The target is a ComN-like post-transcriptional regulator from Longibaculum muris, possibly just one domain of it: MNTEEMMNQIEILCTSLSKKNYAEHIQKGYNLLKEWYDLGYKKDDVYHILHQYYQNLDDELISDFIADLMDNIVGWCSPQMRIWKD

The starting binder is a nanobody, numbered sequentially along its chain: QVQLVESGGGLVQAGGSLRLSCAASERLFGKGRGGWFRQAPGKEREFVAAIRRSGKRTDYADSVKGRFTISRDNNKNTISLQMNSLKPEDTAVYYCAAYVFEPDEEGKPPKSHWGQGTQVTVSS

Structure prediction before any mutation:
């Protein structure tokens, strides 16, 4: 799976994102990050991909969504939610 | 360059309340994340609470949900942590923390900024 394919999966979640499905979509996004970790992607590379996408966003809900996923990468979350262990 | 200054720590009886405050030297809390971590002696520093960039969403560690409330003051560049129903296991040094989504180095996660910490001691 290449980087473009991985980001396409995130974008699908963003395209259909709403306040009603936000929690469900966060869980799906979190699971995608776990798959990237299992595939051997490094923390900094995954962060960079999401951060580049984040910088170009105008939509507040989608921006919050991507920021929430980045929290799980940088460790601003409960310990059991950390994907990359230092 | 960035300084975070905590206040409000102290000694309190179990069941009591304390309110922590953190002031930043720059407008960090509107550009990224602000939050609280804590560290008890002999343990790793642990996440306590965070407030989202928008100010609309908050996150809490399971051990403090329903008892602690994080908030942001829009005009004072501060965050606060209201701690109710305190327990002896809440005893720790509490650190204010912040980061922004503007990394200084290409492709690396931003470093978190930390205050010096404030002691909270809950007696039984």
């Amino acid at each position: 799976m290449n980087t473009e394919e991985m980001m396409n999966q995130i974008e699908i979640l963003c395209t259909s994102l709403s306040k009603k499905n936000y929690a469900e979509h966060i869980q799906k996004g979190y699971n995608l990050l776990k798959e990237w970790y299992d595939l051997g992607y490094k923390k900094d590379d995954v962060y960079h991909i999401l951060h580049q996408y984040y910088q170009n966003l105008d939509d507040e809900l989608i921006s919050d969504f991507i920021a929430d996923l980045m929290d799980n990468i940088v460790g601003w979350c409960s310990p059991q939610m950390r994907i990359w262990k230092d | 360059q960035v300084q975070l200054v905590e206040s409000g720590g102290g000694l309190v009886q179990a069941g009591g309340s304390l309110r922590l405050s953190c002031a930043a030297s720059e407008r960090l809390f509107g550009k990224g994340r602000g939050g609280w971590f804590r560290q008890a002696p002999g343990k790793e520093r642990e996440f306590v609470a965070a407030i989202r960039r928008s100010g609309k969403r908050t996150d809490y560690a399971d051990s403090v949900k329903g008892r602690f409330t994080i908030s942001r003051d829009n005009n004072k560049n501060t965050i606060s942590l209201q701690m109710n129903s305190l327990k002896p296991e809440d005893t720790a040094v509490y650190y204010c923390a912040a980061y922004v989504f503007e990394p200084d180095e290409e492709g690396k996660p931003p470093k978190s900024h930390w205050g010096q910490g404030t002691q909270v001691t809950v007696s039984s």

The target's site is mostly helical. It includes acidic Glu60, Asp64, Asp68 and Asp71, the rings of Tyr22, Tyr47, His48, His51 and Tyr54, and a loop carrying Trp76, Cys77 and Ser78. All structures and binding changes here are computed, with no measurement to confirm them. Each round makes substitutions in the incumbent, the best binder so far.

Round 1. Suppose the binder had tyrosine in place of Arg33, phenylalanine in place of Arg53 and valine in place of Phe101. Would that be an upgrade for binding?

Prediction: No, a downgrade. In the incumbent, Arg33 (CDR1) forms salt bridges with target Asp68 and Asp71, Arg53 (CDR2) hydrogen-bonds to target Tyr54, and Phe101 (CDR3) lies against target Tyr54, Ala67 and Met70. The variant has no reliable pose, but losing positive charge and ring surface could both hurt.

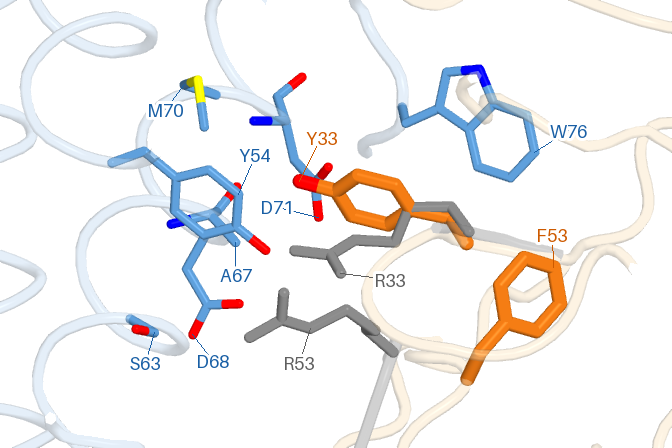
Tyrosine in place of Arg33 and phenylalanine in place of Arg53, overlaid on the earlier pose near target Tyr54, Asp68 and Asp71, with old side chains gray, new ones orange and target residues blue. Throughout, dashed lines are the polar contacts of just the one model drawn; the text follows the consensus of the predictions, so the two can differ.

Round 2. True or false: arginine in place of Gly35, glutamine in place of Arg57 and threonine in place of Ser112 would boost predicted affinity.

Prediction: False; affinity goes down. Gly35 (CDR1) grazes target Trp76, Ser112 (CDR3) hydrogen-bonds to it, and Arg57 (CDR2) rests on target Tyr22. Arginine might crowd the tryptophan, though the variant's placement is too uncertain to tell.

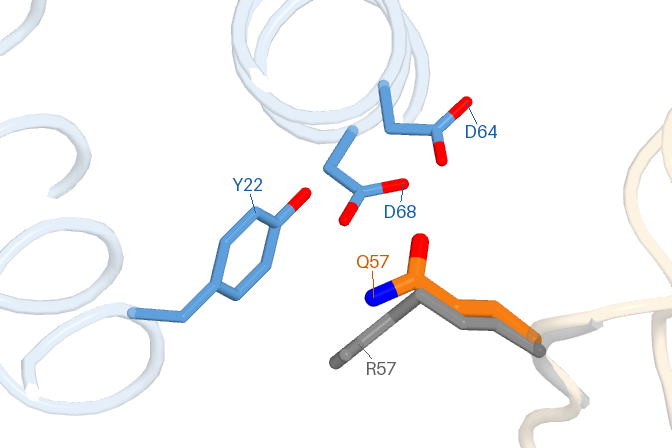
Glutamine in place of Arg57, overlaid on the earlier pose near target Tyr22, Asp64 and Asp68.

Round 3. Is the interaction likely to be reinforced by tyrosine in place of Arg33, histidine in place of Arg52, leucine in place of Arg53 and leucine in place of Ser112?

Prediction: No, likely undermined. Like Arg33, binder Arg52 (CDR2) pairs with target Asp68 and Asp71. No dependable pose emerges, but removing three arginines opposite an acidic surface is a plausible cost.

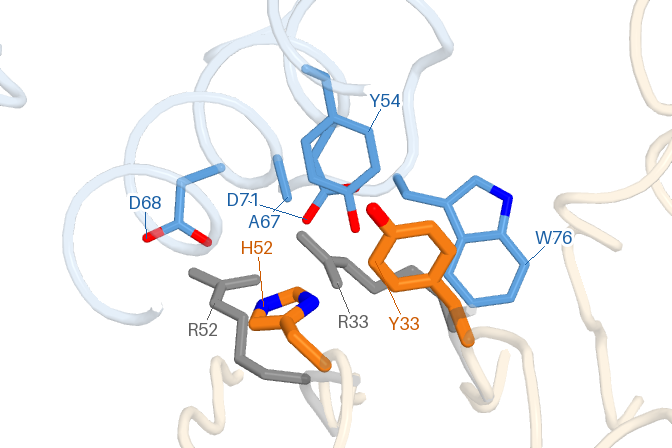
Tyrosine in place of Arg33 and histidine in place of Arg52, overlaid on the earlier pose near target Asp68, Asp71 and Trp76.

Round 4. Do tryptophan in place of Arg57 and glutamine in place of Glu102 undermine what the incumbent does well?

Prediction: No, the variant keeps pace. Arg57 leans on target Tyr22, while Glu102 (CDR3) only brushes target His51. The new contacts cannot be trusted enough to explain the tie, and the incumbent stays.

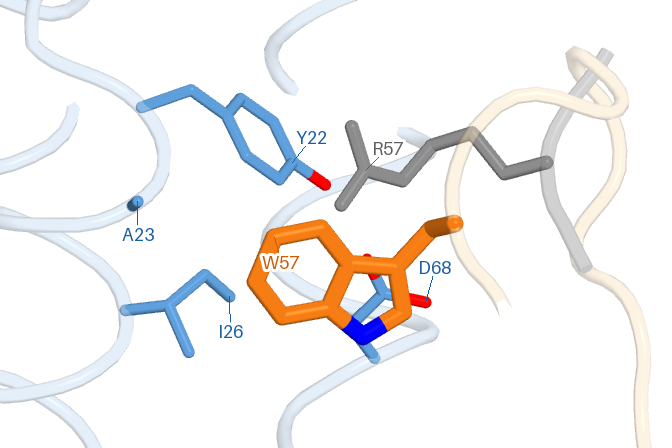
Tryptophan in place of Arg57, near target Tyr22, Ala23 and Ile26.

Round 5. With leucine in place of Gly55 and threonine in place of Ser112, is the binder stronger or weaker than the incumbent?

Prediction: Stronger. Gly55 (CDR2) has no lasting contact, whereas leucine reaches target Leu61. Thr112 keeps the hydrogen bond to target Trp76 and adds packing against it. Binder Ser54 also gains contacts with target Glu60 and Asp64. Extra nonpolar contact may explain the gain, and both substitutions carry forward.

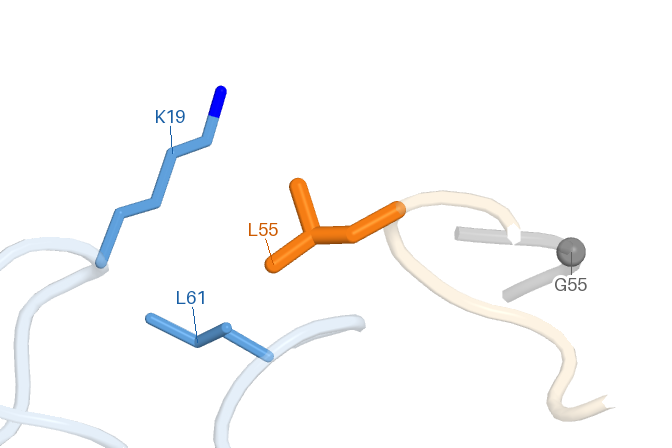
Leucine in place of Gly55 near target Lys19 and Leu61, with the old binder overlaid on the new pose.

Round 6. Suppose someone swapped in tyrosine in place of Arg33 and tyrosine in place of Pro103. Would binding improve?

Prediction: No, a large downgrade. Pro103 (CDR3) hardly meets target Gln55, but Arg33 bridges target Asp68 and Asp71, which neutral tyrosine cannot do. That is a likely cost, though the pose is unresolved and neither substitution is isolated.

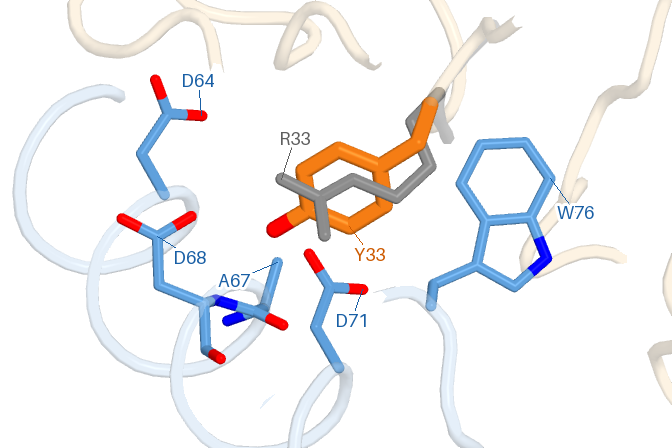
Tyrosine in place of Arg33, overlaid on the earlier pose near target Asp68, Asp71 and Trp76.

Round 7. True or false: glutamine in place of Arg52, arginine in place of Tyr99 and asparagine in place of Gly107 would raise predicted affinity.

Prediction: True, affinity goes up greatly. Binder Gln52 trades salt bridges for hydrogen bonds to target Tyr22 and Asp68. In CDR3, Arg99 turns tyrosine's hydrogen bond with target Asp71 into a salt bridge and still touches target Trp76. Asn107 hydrogen-bonds to target His48, which glycine only skimmed. Relocating the charge and adding polar contacts apparently outweigh lost packing on target Tyr47. All three substitutions are kept.

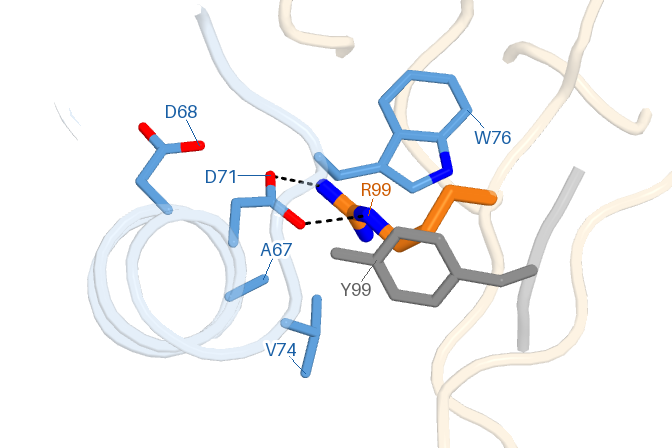
Arginine in place of Tyr99, near target Asp68, Asp71 and Trp76.

Round 8. Is the interaction likely to be reinforced by threonine in place of Asp59?

Prediction: No, likely badly undermined. Asp59 (CDR2) hydrogen-bonds to the backbone of target Ser78, while threonine holds no consistent contact. Binder Phe47 and Arg53 also lose some packing. The carboxylate seems to anchor the target's loop in a way the shorter, branched side chain cannot.

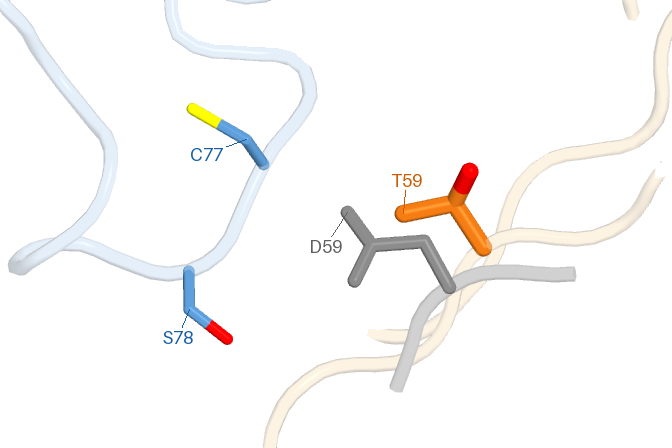
Threonine in place of Asp59, near target Cys77 and Ser78.

Round 9. Do threonine in place of Arg33, glycine in place of Arg53, tyrosine in place of Pro103 and leucine in place of Asn107 undermine the incumbent's binding?

Prediction: Yes, they undermine it. Salt bridges vanish between binder position 33 and target Asp71, and between binder position 53 and target Asp64. Tyr103 touches target Gln55 as proline did. Leu107 packs against target His48 and His51 but hydrogen-bonds only through its backbone. The added packing probably cannot repay the lost charge pairs.

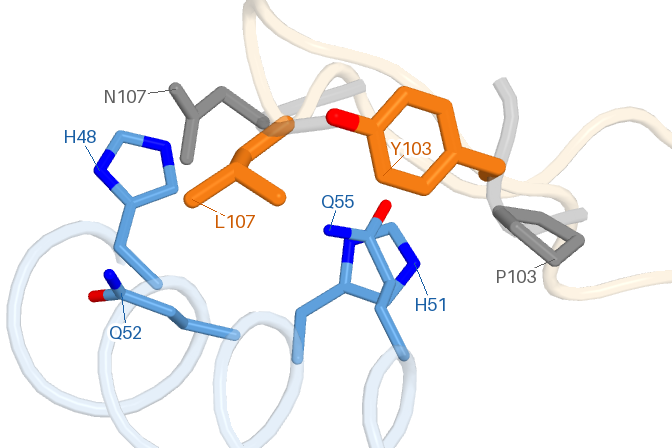
Leucine in place of Asn107 and tyrosine in place of Pro103, near target His48, His51 and Gln55.

Round 10. With lysine in place of Arg33, is the binder stronger or weaker?

Prediction: Stronger. In the incumbent, arginine pairs with target Asp71 and hydrogen-bonds to the backbone of target Trp76. Lysine gives up that hydrogen bond but pairs with both aspartates, target Asp68 and Asp71, while still resting on the tryptophan. Its compact charged tip may fit better between the acids. Lys33 joins the incumbent.

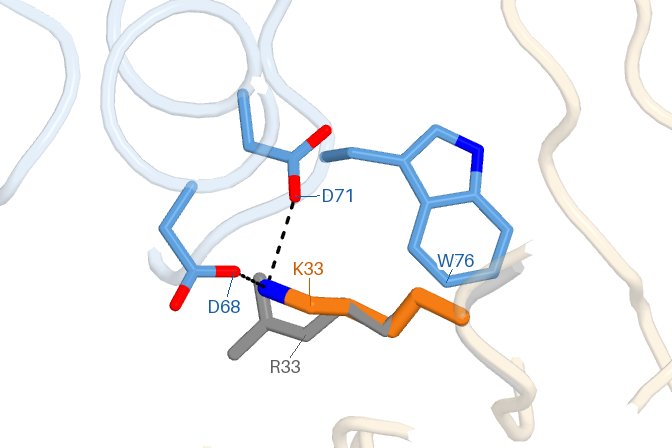
Lysine in place of Arg33, near target Asp68, Asp71 and Trp76.

Round 11. Suppose the binder had asparagine in place of Lys33, isoleucine in place of Gly35 and lysine in place of Asn107. Would that be an upgrade?

Prediction: No, a steep downgrade. Asn33 offers one hydrogen bond to target Asp71 instead of two salt bridges, and Lys107 loses the hydrogen bond to target His48. Ile35 presses on target Trp76, but binder Phe47 and Ala50 lose touch with that ring, suggesting crowding. Any of these could contribute.

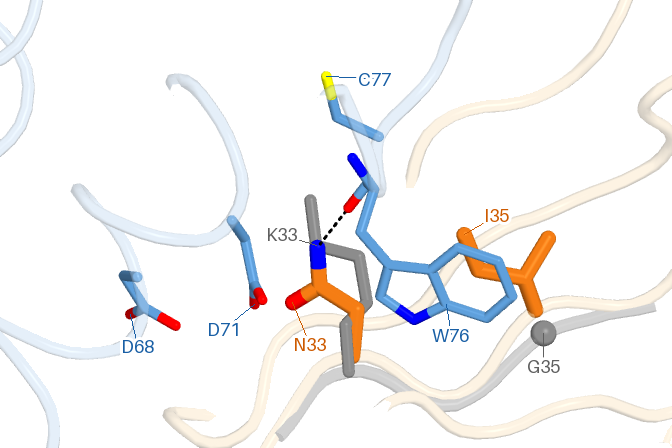
Asparagine in place of Lys33 and isoleucine in place of Gly35 near target Asp71 and Trp76, with the old binder overlaid on the new pose.

Round 12. True or false: leucine in place of Arg53, alanine in place of Ser54 and arginine in place of Lys108 would boost predicted affinity.

Prediction: False; affinity falls sharply. In CDR2, Arg53 bridges target Glu60 and Asp64, and Ser54 hydrogen-bonds to the latter. Neither nonpolar replacement holds a contact. Arg108 (CDR3) preserves a backbone hydrogen bond to target Tyr47, so the abandoned acids are the likelier cause.

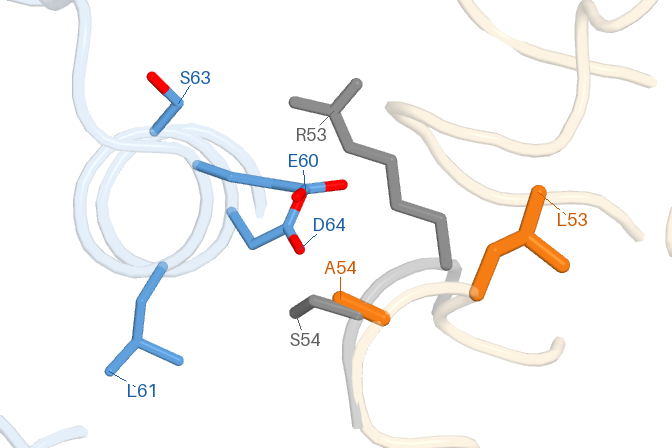
Alanine in place of Ser54 and leucine in place of Arg53, near target Glu60 and Asp64.

Round 13. Are leucine in place of Lys33 and lysine in place of Arg57 likely to reinforce the interaction?

Prediction: No, they likely weaken it greatly. Leu33 still meets target Trp76 but forfeits both salt bridges, and Lys57 only grazes target Tyr22, where arginine packed. Nonpolar contact alone appears insufficient at position 33, though both substitutions may matter.

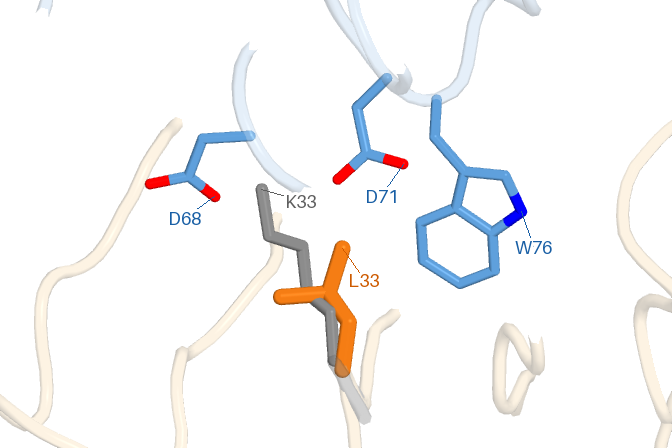
Leucine in place of Lys33, near target Asp68, Asp71 and Trp76.

Round 14. Does asparagine in place of Arg99 undermine what the incumbent does well?

Prediction: Yes, severely. Contact with target Trp76 survives, but the salt bridge to target Asp71 becomes a neutral hydrogen bond. This lone substitution suggests that arginine's charge, perhaps with its reach, matters here.

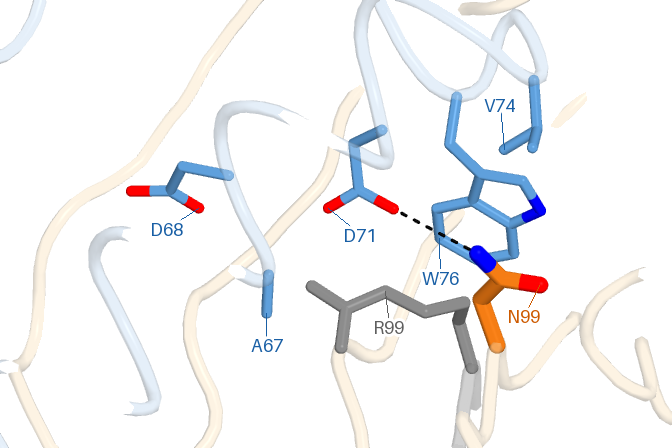
Asparagine in place of Arg99, near target Asp68, Asp71 and Trp76.

Round 15. With tyrosine in place of Phe101, is the binder stronger or weaker?

Prediction: Weaker. Phenylalanine nestles among target Tyr47, His51, Tyr54, Ala67 and Met70. Tyrosine gains a hydrogen bond to target Asp71 but loses target Tyr47, His51 and Met70, and binder Asn107 and Lys108 each lose a contact. The hydroxyl seems to draw the ring out of a largely nonpolar pocket.

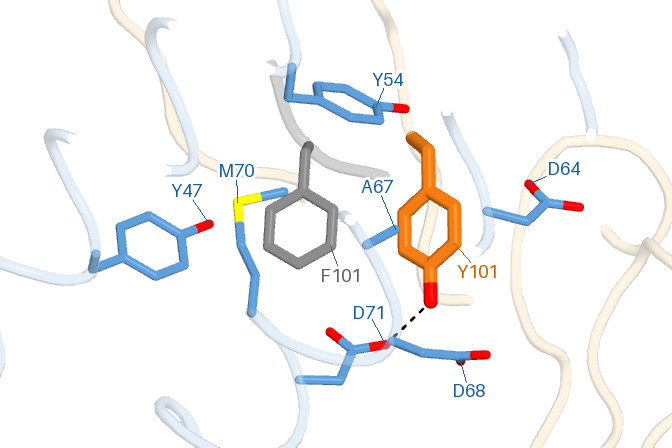
Tyrosine in place of Phe101, near target Tyr47, Tyr54, Met70 and Asp71.

Round 16. Suppose someone swapped in isoleucine in place of Leu55 and glycine in place of Ala98. Would that be an upgrade?

Prediction: No, more of a wash. Isoleucine keeps leucine's contacts with target Lys19 and Tyr22 but not Leu61. Position 98 (CDR3) scarcely touches target Trp76 either way. These modest changes seem tolerated, and the incumbent stays.

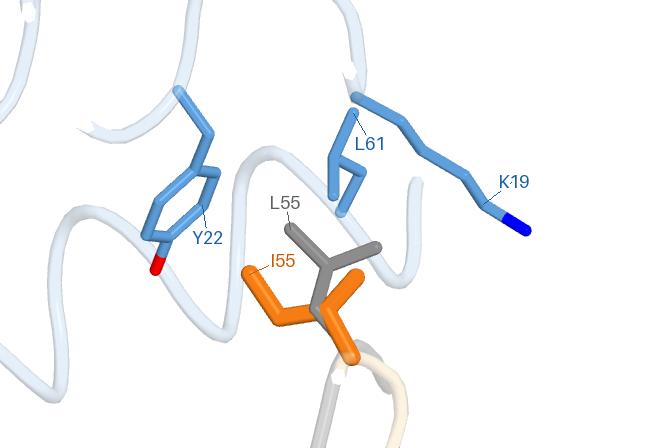
Isoleucine in place of Leu55, near target Lys19, Tyr22 and Leu61.

Round 17. True or false: aspartate in place of Phe101, phenylalanine in place of Asn107, valine in place of Pro109 and isoleucine in place of Thr112 would raise predicted affinity.

Prediction: False; affinity drops steeply. These CDR3 substitutions remove the pocket-filling ring and the side chains that hydrogen-bond to target His48 and Trp76, while Pro109 has only slight contact with target Tyr47 to lose. Aspartate near target Asp71 may also be repelled, but without a credible pose the cause stays open.

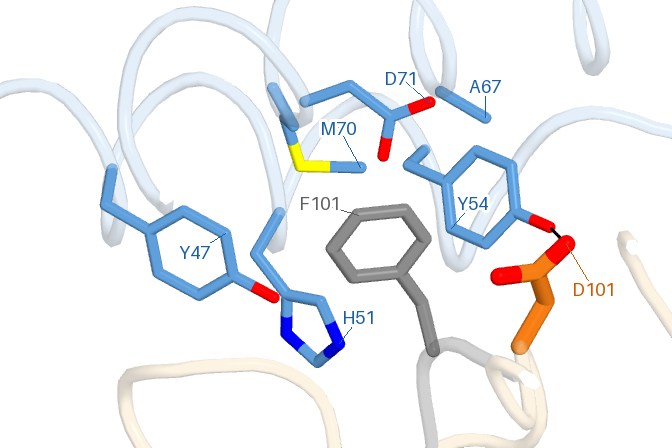
Aspartate in place of Phe101, near target Tyr54, Met70 and Asp71.

Round 18. Is the interaction likely to be reinforced by valine in place of Gly32, leucine in place of Arg53, arginine in place of Ser54 and leucine in place of Arg57?

Prediction: Yes, likely reinforced. Leu53 again loses the salt bridges to target Glu60 and Asp64, but now Arg54 takes them over and also packs against target Leu61. Leu57 maintains contact with target Tyr22, and position 32 (CDR1) has no stable contact before or after. Binder Asp59 and Tyr60 gain hydrogen bonds to target Ser78 and Gln80, respectively. The contrast with round 12 suggests the charge can move but should not disappear. All four substitutions are kept.

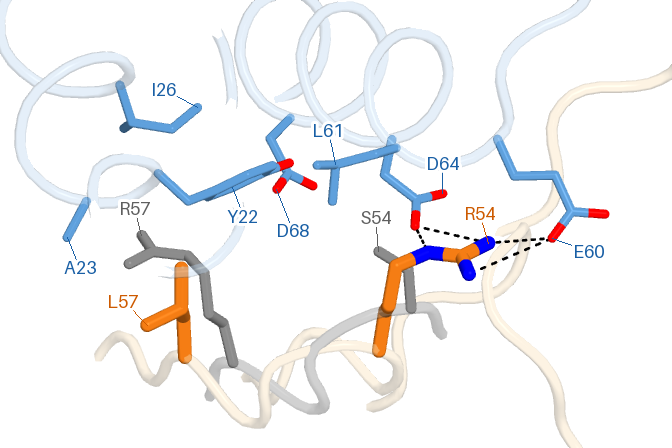
Arginine in place of Ser54 and leucine in place of Arg57, near target Tyr22, Glu60, Leu61 and Asp64.

This variant is the best overall, with a confidently modelled interface and far better predicted binding than the starting design: QVQLVESGGGLVQAGGSLRLSCAASERLFGKVKGGWFRQAPGKEREFVAAIQLRLKLTDYADSVKGRFTISRDNNKNTISLQMNSLKPEDTAVYYCAARVFEPDEENKPPKTHWGQGTQVTVSS

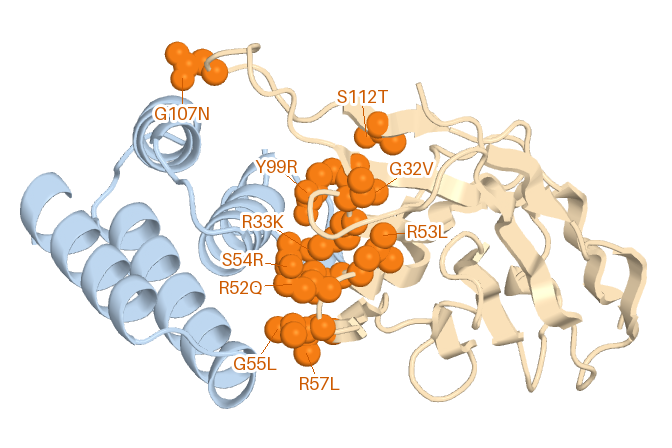
The final complex, with the target pale blue, the binder pale orange and side chains that differ from the start as orange spheres.

The predictions favor positive charge placed at two acidic patches: binder Lys33 and Arg99 facing target Asp68 and Asp71, and an arginine at binder position 54 or 53 facing target Glu60 and Asp64. They favor phenylalanine at binder position 101 against target Tyr47, Tyr54, Ala67 and Met70, and aspartate at binder position 59 beside target Ser78.

With less certainty, since these arrived in groups, they favor binder Gln52 and Asn107 for hydrogen bonds, aliphatic side chains at binder positions 55 and 57 against target Tyr22, and binder Thr112 helping Phe37, Ala50 and Ala97 surround target Trp76. The modelled results argue against neutral residues at binder positions 33 and 99, threonine at 59, a polar group at 101, probably bulk at 35, and leaving either acidic patch without a positive partner.